Designing a minibinder against Glutaredoxin 3

The binder covers a surface of Glutaredoxin 3 where several strands meet a short helical stretch. Aliphatic and aromatic side chains fill the middle of this surface, with charged residues around the rim. The starting design is a 93-residue minibinder that lays its first two helices across it. All structures and binding effects described here are computed, and none has been measured.

Target sequence: MRHFKIITQDDCKYCDRAKALIREMGDTFSEINLSTFTEEARGAFKKRYGTVPQVFLETVRIGGSDDLAAWYAT

Starting binder sequence: DLFEAHLKFIKAIMREAKSYIEGLEWGADLAADYAREDGDDNMLFIAEQLRKRLNRAERRARRARRAGRRREEEEDDFDLEEEFEEILAELAA

Here is the predicted structure of the unmutated complex.
Amino acid sequence: MRHFKIITQDDCKYCDRAKALIREMGDTFSEINLSTFTEEARGAFKKRYGTVPQVFLETVRIGGSDDLAAWYAT
Amino acid sequence: DLFEAHLKFIKAIMREAKSYIEGLEWGADLAADYAREDGDDNMLFIAEQLRKRLNRAERRARRARRAGRRREEEEDDFDLEEEFEEILAELAA
Repeated sequence: MRHFKIITQDDCKYCDRAKALIREMGDTFSEINLSTFTEEARGAFKKRYGTVPQVFLETVRIGGSDDLAAWYAT
Repeated sequence: DLFEAHLKFIKAIMREAKSYIEGLEWGADLAADYAREDGDDNMLFIAEQLRKRLNRAERRARRARRAGRRREEEEDDFDLEEEFEEILAELAA
């Protein structure tokens, strides 16, 4: 059983997909939703990562929803 | 500018974390990711300092649970932004 960290926002289909996948695999996650952040903070995120979701496992960034699916397939 | 943008996001994430330990985990992991990607020694220092604080906090929480104290009481004594600013001050020194 693993514990992921995931950065999300409201109205995000890929975020919902990533969370559903983690639950389906029997793992857990902590979530931080950017929709309540200031525009400045969201802008800083966008500059580095571009999009949501961003999924982390410990110190390793897995990436987005498709990257998580690929990670599980290995 | 890029460094400053990363700091702003890390601070925002740590502020939104549900606990002191989780805030340190998020901050340390994000700072390490930024340092690795950009080769930024200052961000690496921040990541290392956040990791050290995380390890101390986890040890204290484990000891408190064995002693019957609740983790929440321990976490109420800490201020994540104050910790972060202390790290920044050390970096500037």

Initially, binder helix 1 sets F9 and I13 against a hydrophobic patch that includes target I7, I32 and F37. Binder helix 2 lays W26 across the target's strands and points D33 and E37 toward target R48. Each design is compared with the template, meaning the best design so far. Substitutions always refer to the binder.

1. L2F with F9Y is inferior by the score, and the starting design remains the template. In helix 1, L2 originally rests on target K47, and F9 sits among target I7, L34, F37 and F45. The variant has no reliable pose, so its contacts cannot be read. A hydroxyl may be costly in that oily pocket, but L2F could also be responsible.

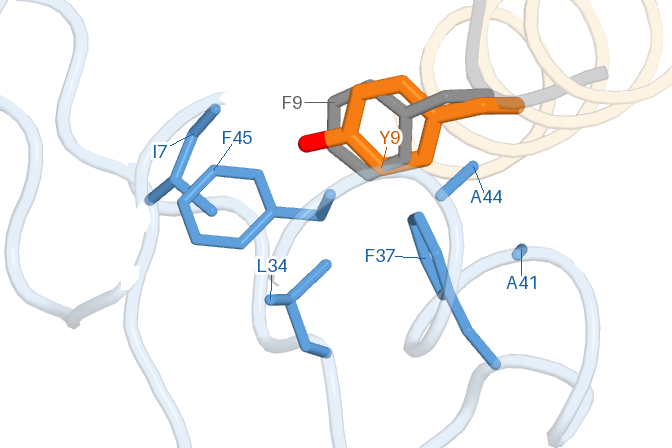
F9Y beside target I7, L34, F37 and F45, with the old side chain gray, the new one orange and target residues blue. Each close-up shows one of several predicted models, with close polar atoms joined by dashes; the text goes by what most predictions agree on, which may be fewer bonds.

2. D33N is superior by a wide margin and becomes the template. In helix 2, D33 forms a salt bridge with target R48 and a hydrogen bond to Y49. N33 gives up the bridge, keeps the hydrogen bond, and reaches target F56 and the T59 backbone, which binder R36 releases. Helix 1 also gains contact with target A44. A neutral amide probably tolerates these aromatic neighbors better than a carboxylate, and it can donate hydrogen bonds as well as accept them.

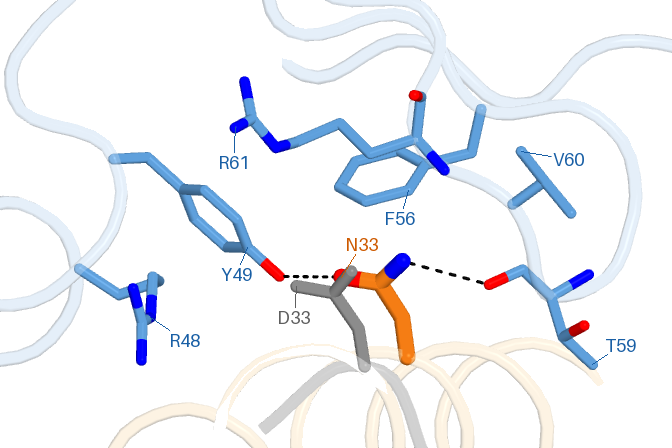
D33N with target R48, Y49, F56 and T59.

3. Combining A12Y, E22P, E25Q and D29L gives a design far inferior by the score. Y12 extends from target F37 to T38 and A41, while positions 22 and 25 lose their faint contacts. L29 lies against target K5 and F56 but cannot reproduce D29's salt bridge with K5. That loss may matter, as may a proline in helix 2, though the effects cannot be separated.

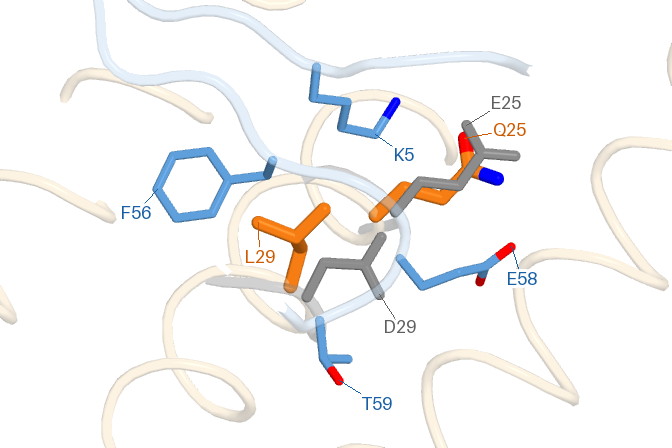
D29L and E25Q near target K5, F56 and E58.

4. Y34I scores about level with the template and is not kept. Y34 in helix 2 contacts target R48 and Y49, whereas I34 reaches only R48. Elsewhere, binder F9 picks up target Y49 and releases I7, and binder E16 gains a hydrogen bond to T36. The ring at position 34 appears dispensable.

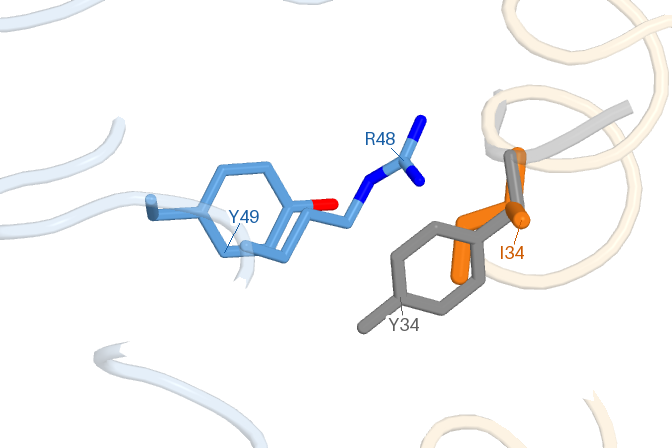
Y34I beside target R48 and Y49.

5. With I13W, the design is greatly inferior by the score. I13 fits against target I32 and F37 from helix 1, and the tryptophan variant finds no dependable placement. The likely explanation is that an indole is too bulky for this space.

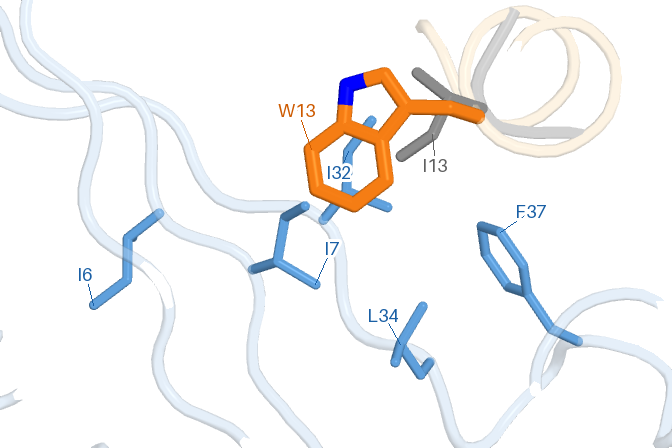
I13W laid onto the earlier pose, near target I7, I32 and F37.

6. A5D plus I13L comes out inferior by the score. A5 in helix 1 touches target A44 and K47, while D5 forms a salt bridge with K47. L13 retains isoleucine's partners, target I32 and F37, but helix 1 loses contacts with A44 and R48. The new bridge does not carry the pair, and this design alone cannot show which substitution costs more.

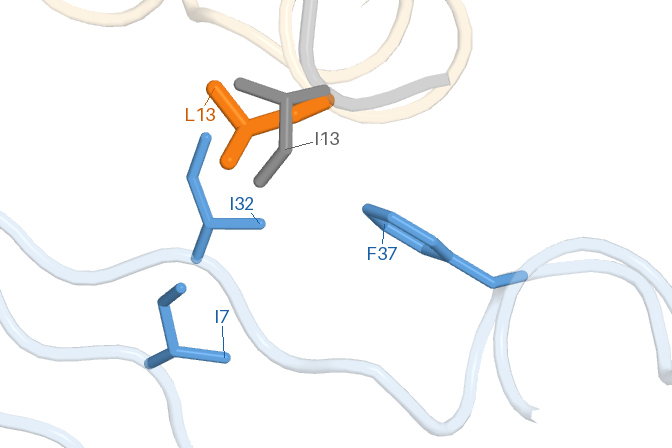
I13L among target I7, I32 and F37.

7. E16L, Y34H, R36F and D38N together are far inferior to the template. L16 stays on target F37, and H34 swaps packing against R48 and Y49 for a hydrogen bond to R48. F36 loses the arginine's hydrogen bond to target T59, and N38 only grazes R48, where D38 makes a salt bridge. Weakening two polar links at the end of helix 2 is a plausible cause.

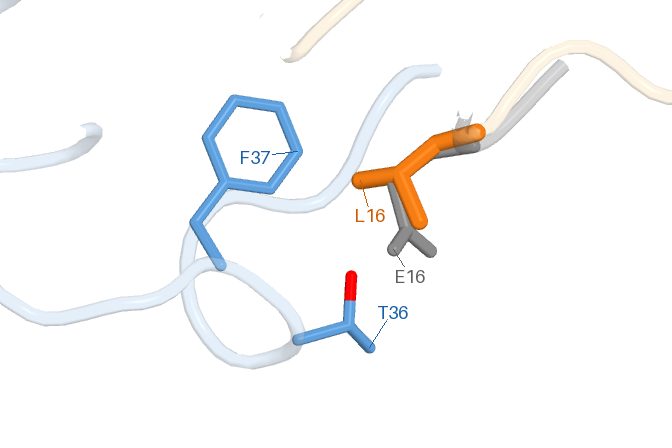
E16L next to target T36 and F37.

8. By the score, E37A is sharply inferior. In the template, E37 of helix 2 forms a salt bridge with target R61, while alanine makes no lasting contact. Binder K8 and F9 also come away from target A44. This single substitution suggests that a long acidic side chain helps anchor the binder at the target's basic rim.

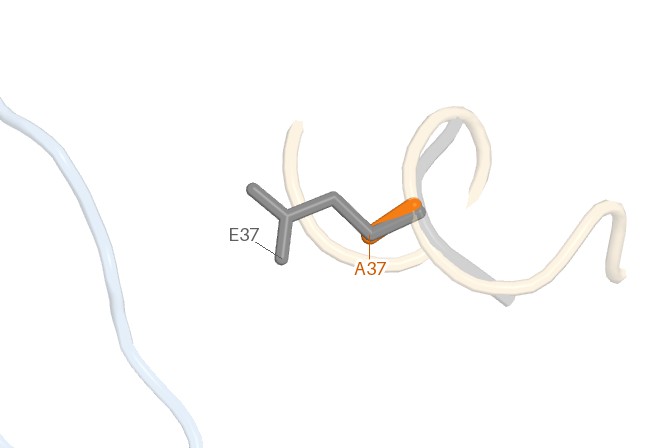
E37A with the old binder laid onto the new pose, and no target residue near enough to draw.

9. The set D1T, A12S, I13L and Y34E is heavily inferior by the score. Position 1 stays clear of the target, and S12 remains on target F37. L13 trades F37 for I7 while keeping I32, and E34 stays against R48 and turns the Y49 contact into a hydrogen bond. The whole pose shifts, perhaps because helix 1 fits the hydrophobic patch differently, but no one substitution can be blamed.

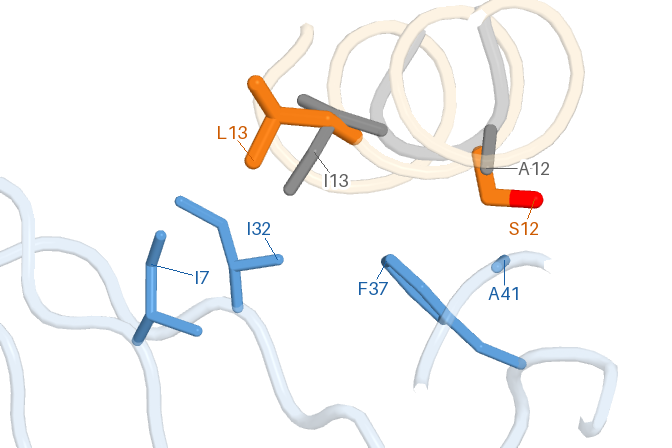
I13L and A12S near target I7, I32 and F37.

10. A5D, H6N, L30I and Y34I produce a design that is superior by the score, and all four enter the template. D5 again bridges to target K47, N6 largely withdraws from R48, I30 keeps leucine's contact with F56, and I34 rests on R48 without reaching Y49. Binder F9 gains target Y49 while losing L34 and A44, I13 gains I7, and E16 bonds to T36. The helices may seat better together. Since Y34I alone is neutral, the gain seems to require at least one of the others.

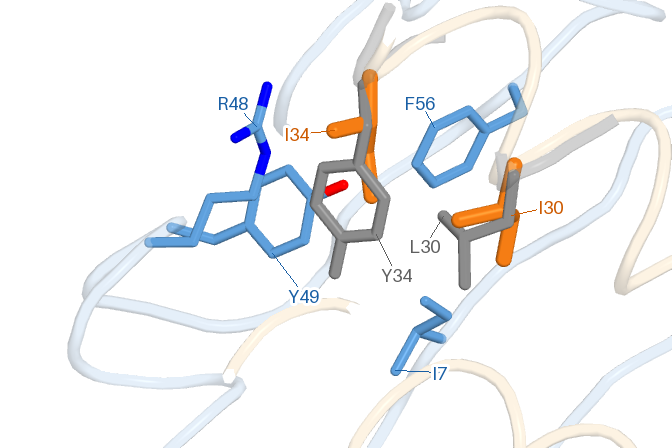
L30I and Y34I with target R48, Y49 and F56.

11. E16S, E25R, I30L and I34F leave the design inferior to the new template. S16 still touches target F37 but lacks E16's hydrogen bond to T36, and R25 loses a marginal contact with K5. L30 and F34 keep target F56 and R48, respectively. Binder F9 and I13 both shed hydrophobic contacts, so looser packing of helix 1 may contribute.

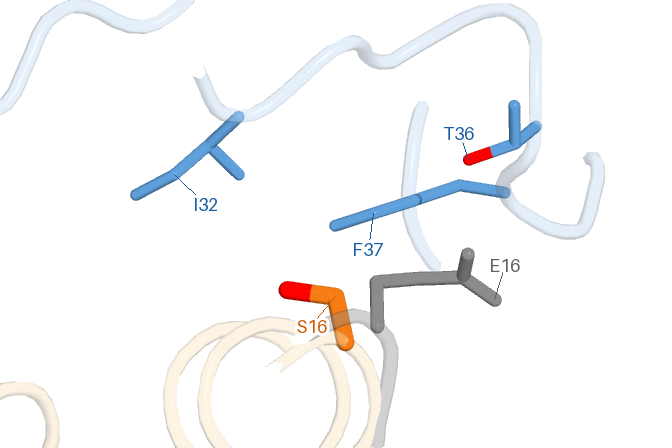
E16S near target I32, T36 and F37.

12. The score places E16K, E25M, D29L and I34K together as far inferior. K16 stays on target F37 and bonds to the T36 backbone, while M25 drifts out of contact. L29 again replaces the salt bridge to target K5 with packing on K5 and F56, and K34 puts a positive charge against R48. Removing acids and adding lysines probably suits this partly basic rim poorly, although none is tested alone.

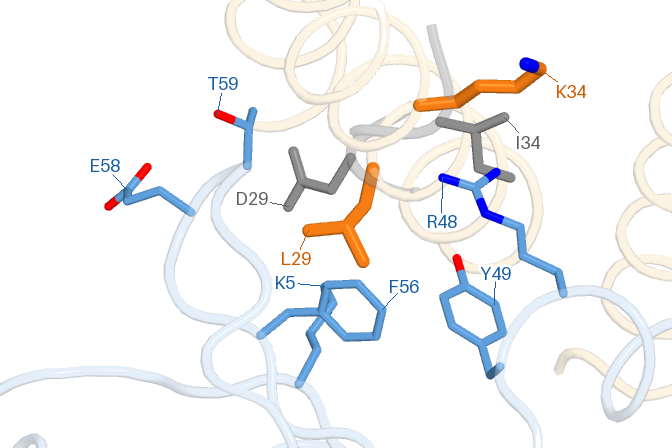
D29L and I34K with target K5, R48, F56 and E58.

13. F9W with L88V is superior by the score, and both are carried forward. F9 contacts target I7, F37, F45 and Y49, whereas W9 lies against A44, F45 and Y49, toward the target's helix. Position 88, in helix 5, has no stable target contact either way. The broad indole is therefore the likelier source of the gain, though an indirect effect of V88 cannot be excluded.

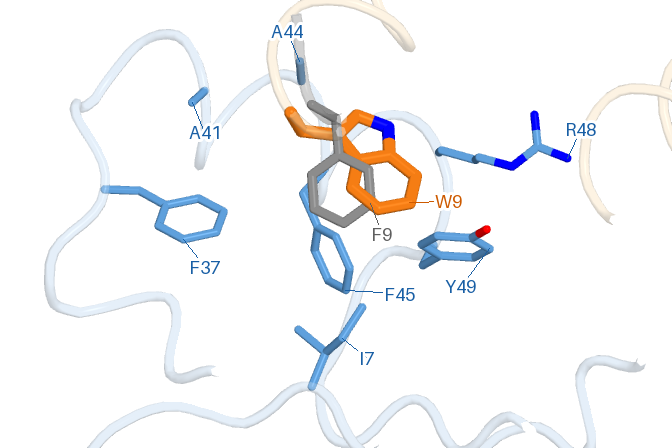
F9W among target F37, A44, F45 and Y49.

14. K8N, I13E, R36K and E37Q make a much inferior design by the score. In the template, K8 bridges to target E40, I13 nestles among I7, I32 and F37, R36 bonds to the T59 backbone, and E37 bridges to R48 and R61. No trustworthy pose emerges for the variant. Putting a charge into the hydrophobic patch while removing salt bridges offers several possible reasons.

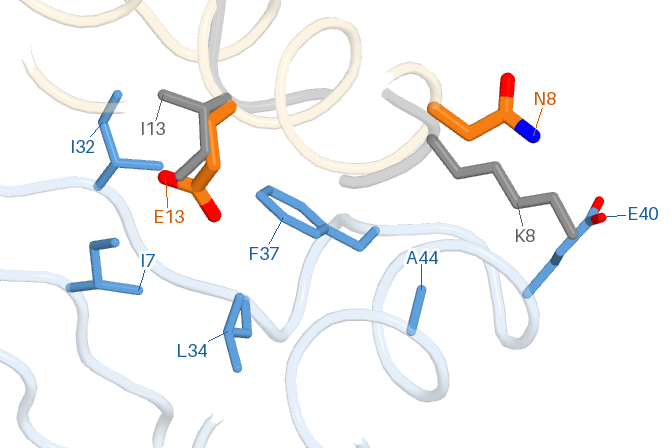
I13E and K8N laid onto the earlier pose, near target I7, I32, F37 and E40.

15. Pairing I13L with R15K is far inferior by the score. Neither residue at position 15 holds a target contact, and L13 touches the same target I7, I32 and F37 as isoleucine. The larger change is at binder W26, which leaves target I6, I7 and S30 for F56 and the E58 backbone. That displacement may account for the drop.

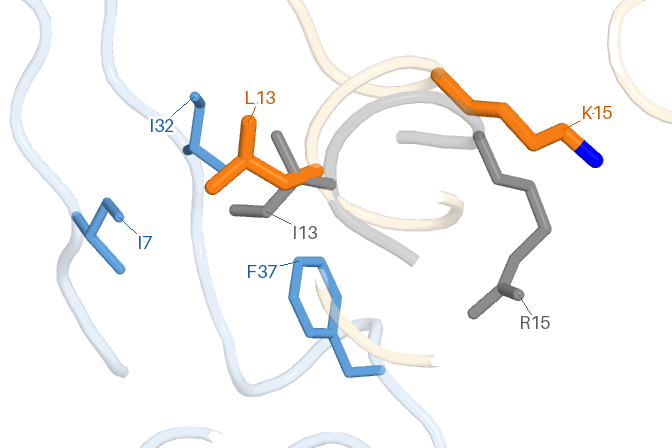
I13L and R15K, with target I7, I32 and F37.

16. E37F proves strongly inferior by the score. The glutamate's salt bridges with target R48 and R61 give way to a ring that just brushes R48, and binder N33 loses target F56. With both a small and a large nonpolar replacement faring badly, charge looks like the important property here.

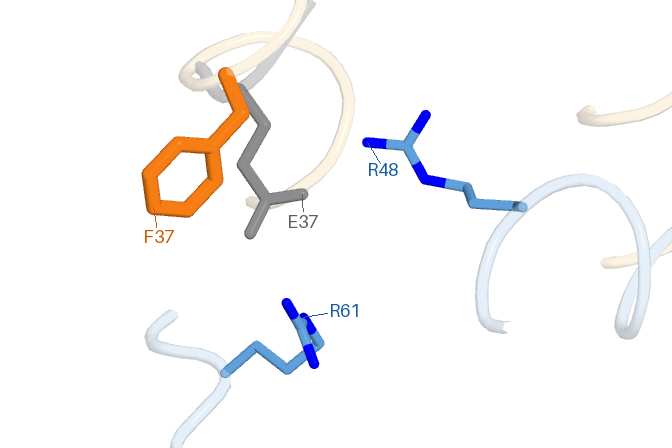
E37F with target R48 and R61.

17. I13L alone is far inferior to the template by the score. Leucine keeps target I7, I32 and F37, yet binder W26 again moves from I6, I7 and S30 toward F56 and E58. R15K is thus unnecessary for the drop in design 15. Isoleucine branches closer to the backbone than leucine, and that shape may let both helices settle against the strands.

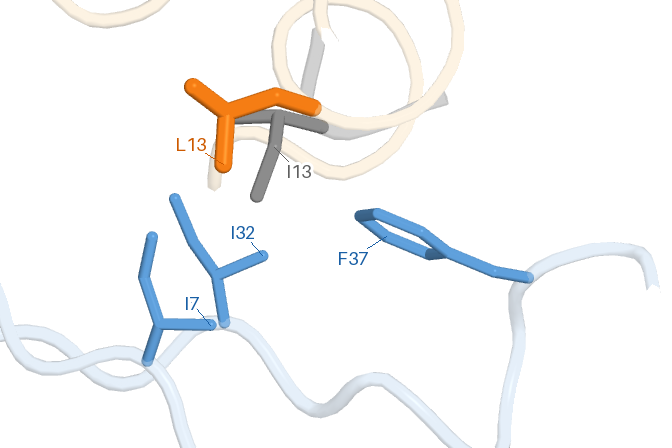
I13L against target I7, I32 and F37.

18. K8I is roughly equal by the score, so the template stands. K8 in helix 1 makes a salt bridge with target E40, whereas I8 lies against E40, A41 and A44. Binder W26 loses some strand contacts, while E16 gains target I32 and D29 gains T59. Nonpolar packing seems to offset the lost charge pair.

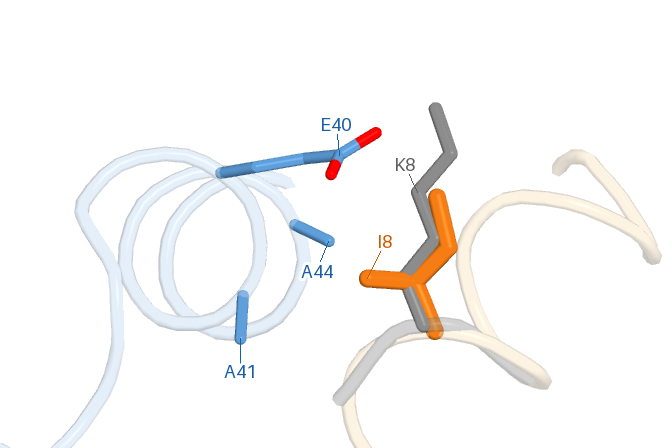
K8I beside target E40, A41 and A44.

19. K8I with D77G also ties approximately with the template and is not adopted. I8 again exchanges the E40 salt bridge for packing on target E40, A41 and A44. Position 77 is in a loop with no steady hold on the target before or after, and the glycine has no evident effect.

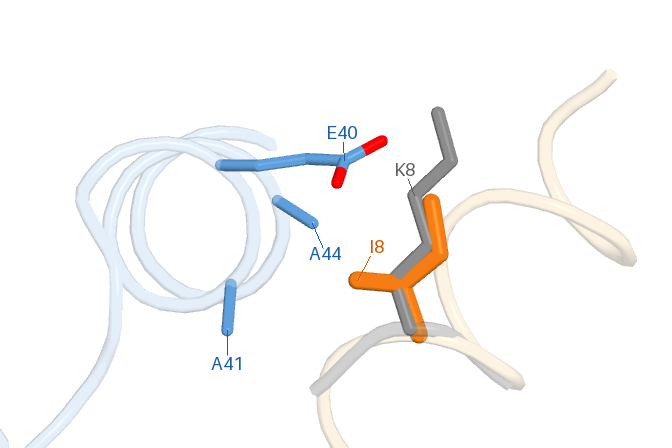
K8I with target E40, A41 and A44.

The best overall is design 13, which carries A5D, H6N, F9W, L30I, D33N, Y34I and L88V. It is far superior to the start by the score, and its interface is predicted with confidence.

Final binder sequence: DLFEDNLKWIKAIMREAKSYIEGLEWGADIAANIAREDGDDNMLFIAEQLRKRLNRAERRARRARRAGRRREEEEDDFDLEEEFEEIVAELAA

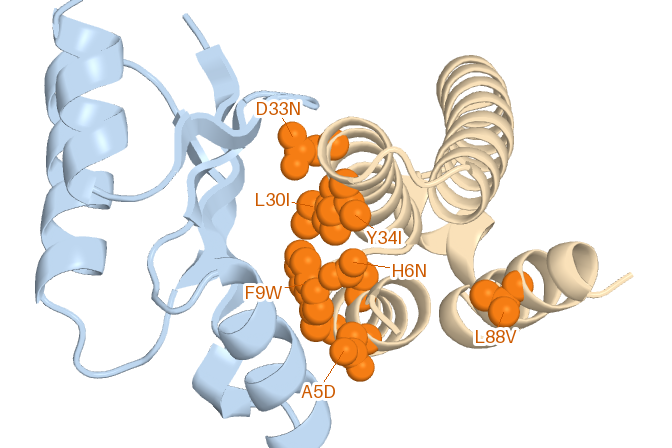
The final complex, with the target pale blue, the binder pale orange and side chains that differ from the start as orange spheres.

For this target, the predictions favor a closely fitted hydrophobic center. Binder position 13 prefers isoleucine against target I7, I32 and F37, and even leucine is costly. Position 9 suits a large aromatic against target F45 and Y49, with tryptophan in the best design. W26 spans the strands and I30 covers target F56, although W26 is never substituted, so its importance is inferred from contacts.

Around that center, the clearest modelled preferences are a neutral asparagine at 33, by target F56 and the T59 backbone, and a glutamate at 37, between target R48 and R61. Binder D5, D29 and D38 pair with target K47, K5 and R48, while E16 and R36 supply hydrogen bonds, but the evidence for these comes only from combined substitutions. Position 8 accepts lysine or isoleucine, and position 34 accepts tyrosine or isoleucine. The predictions argue against reshaping position 13, leaving aspartate at 33, or putting a nonpolar side chain at 37.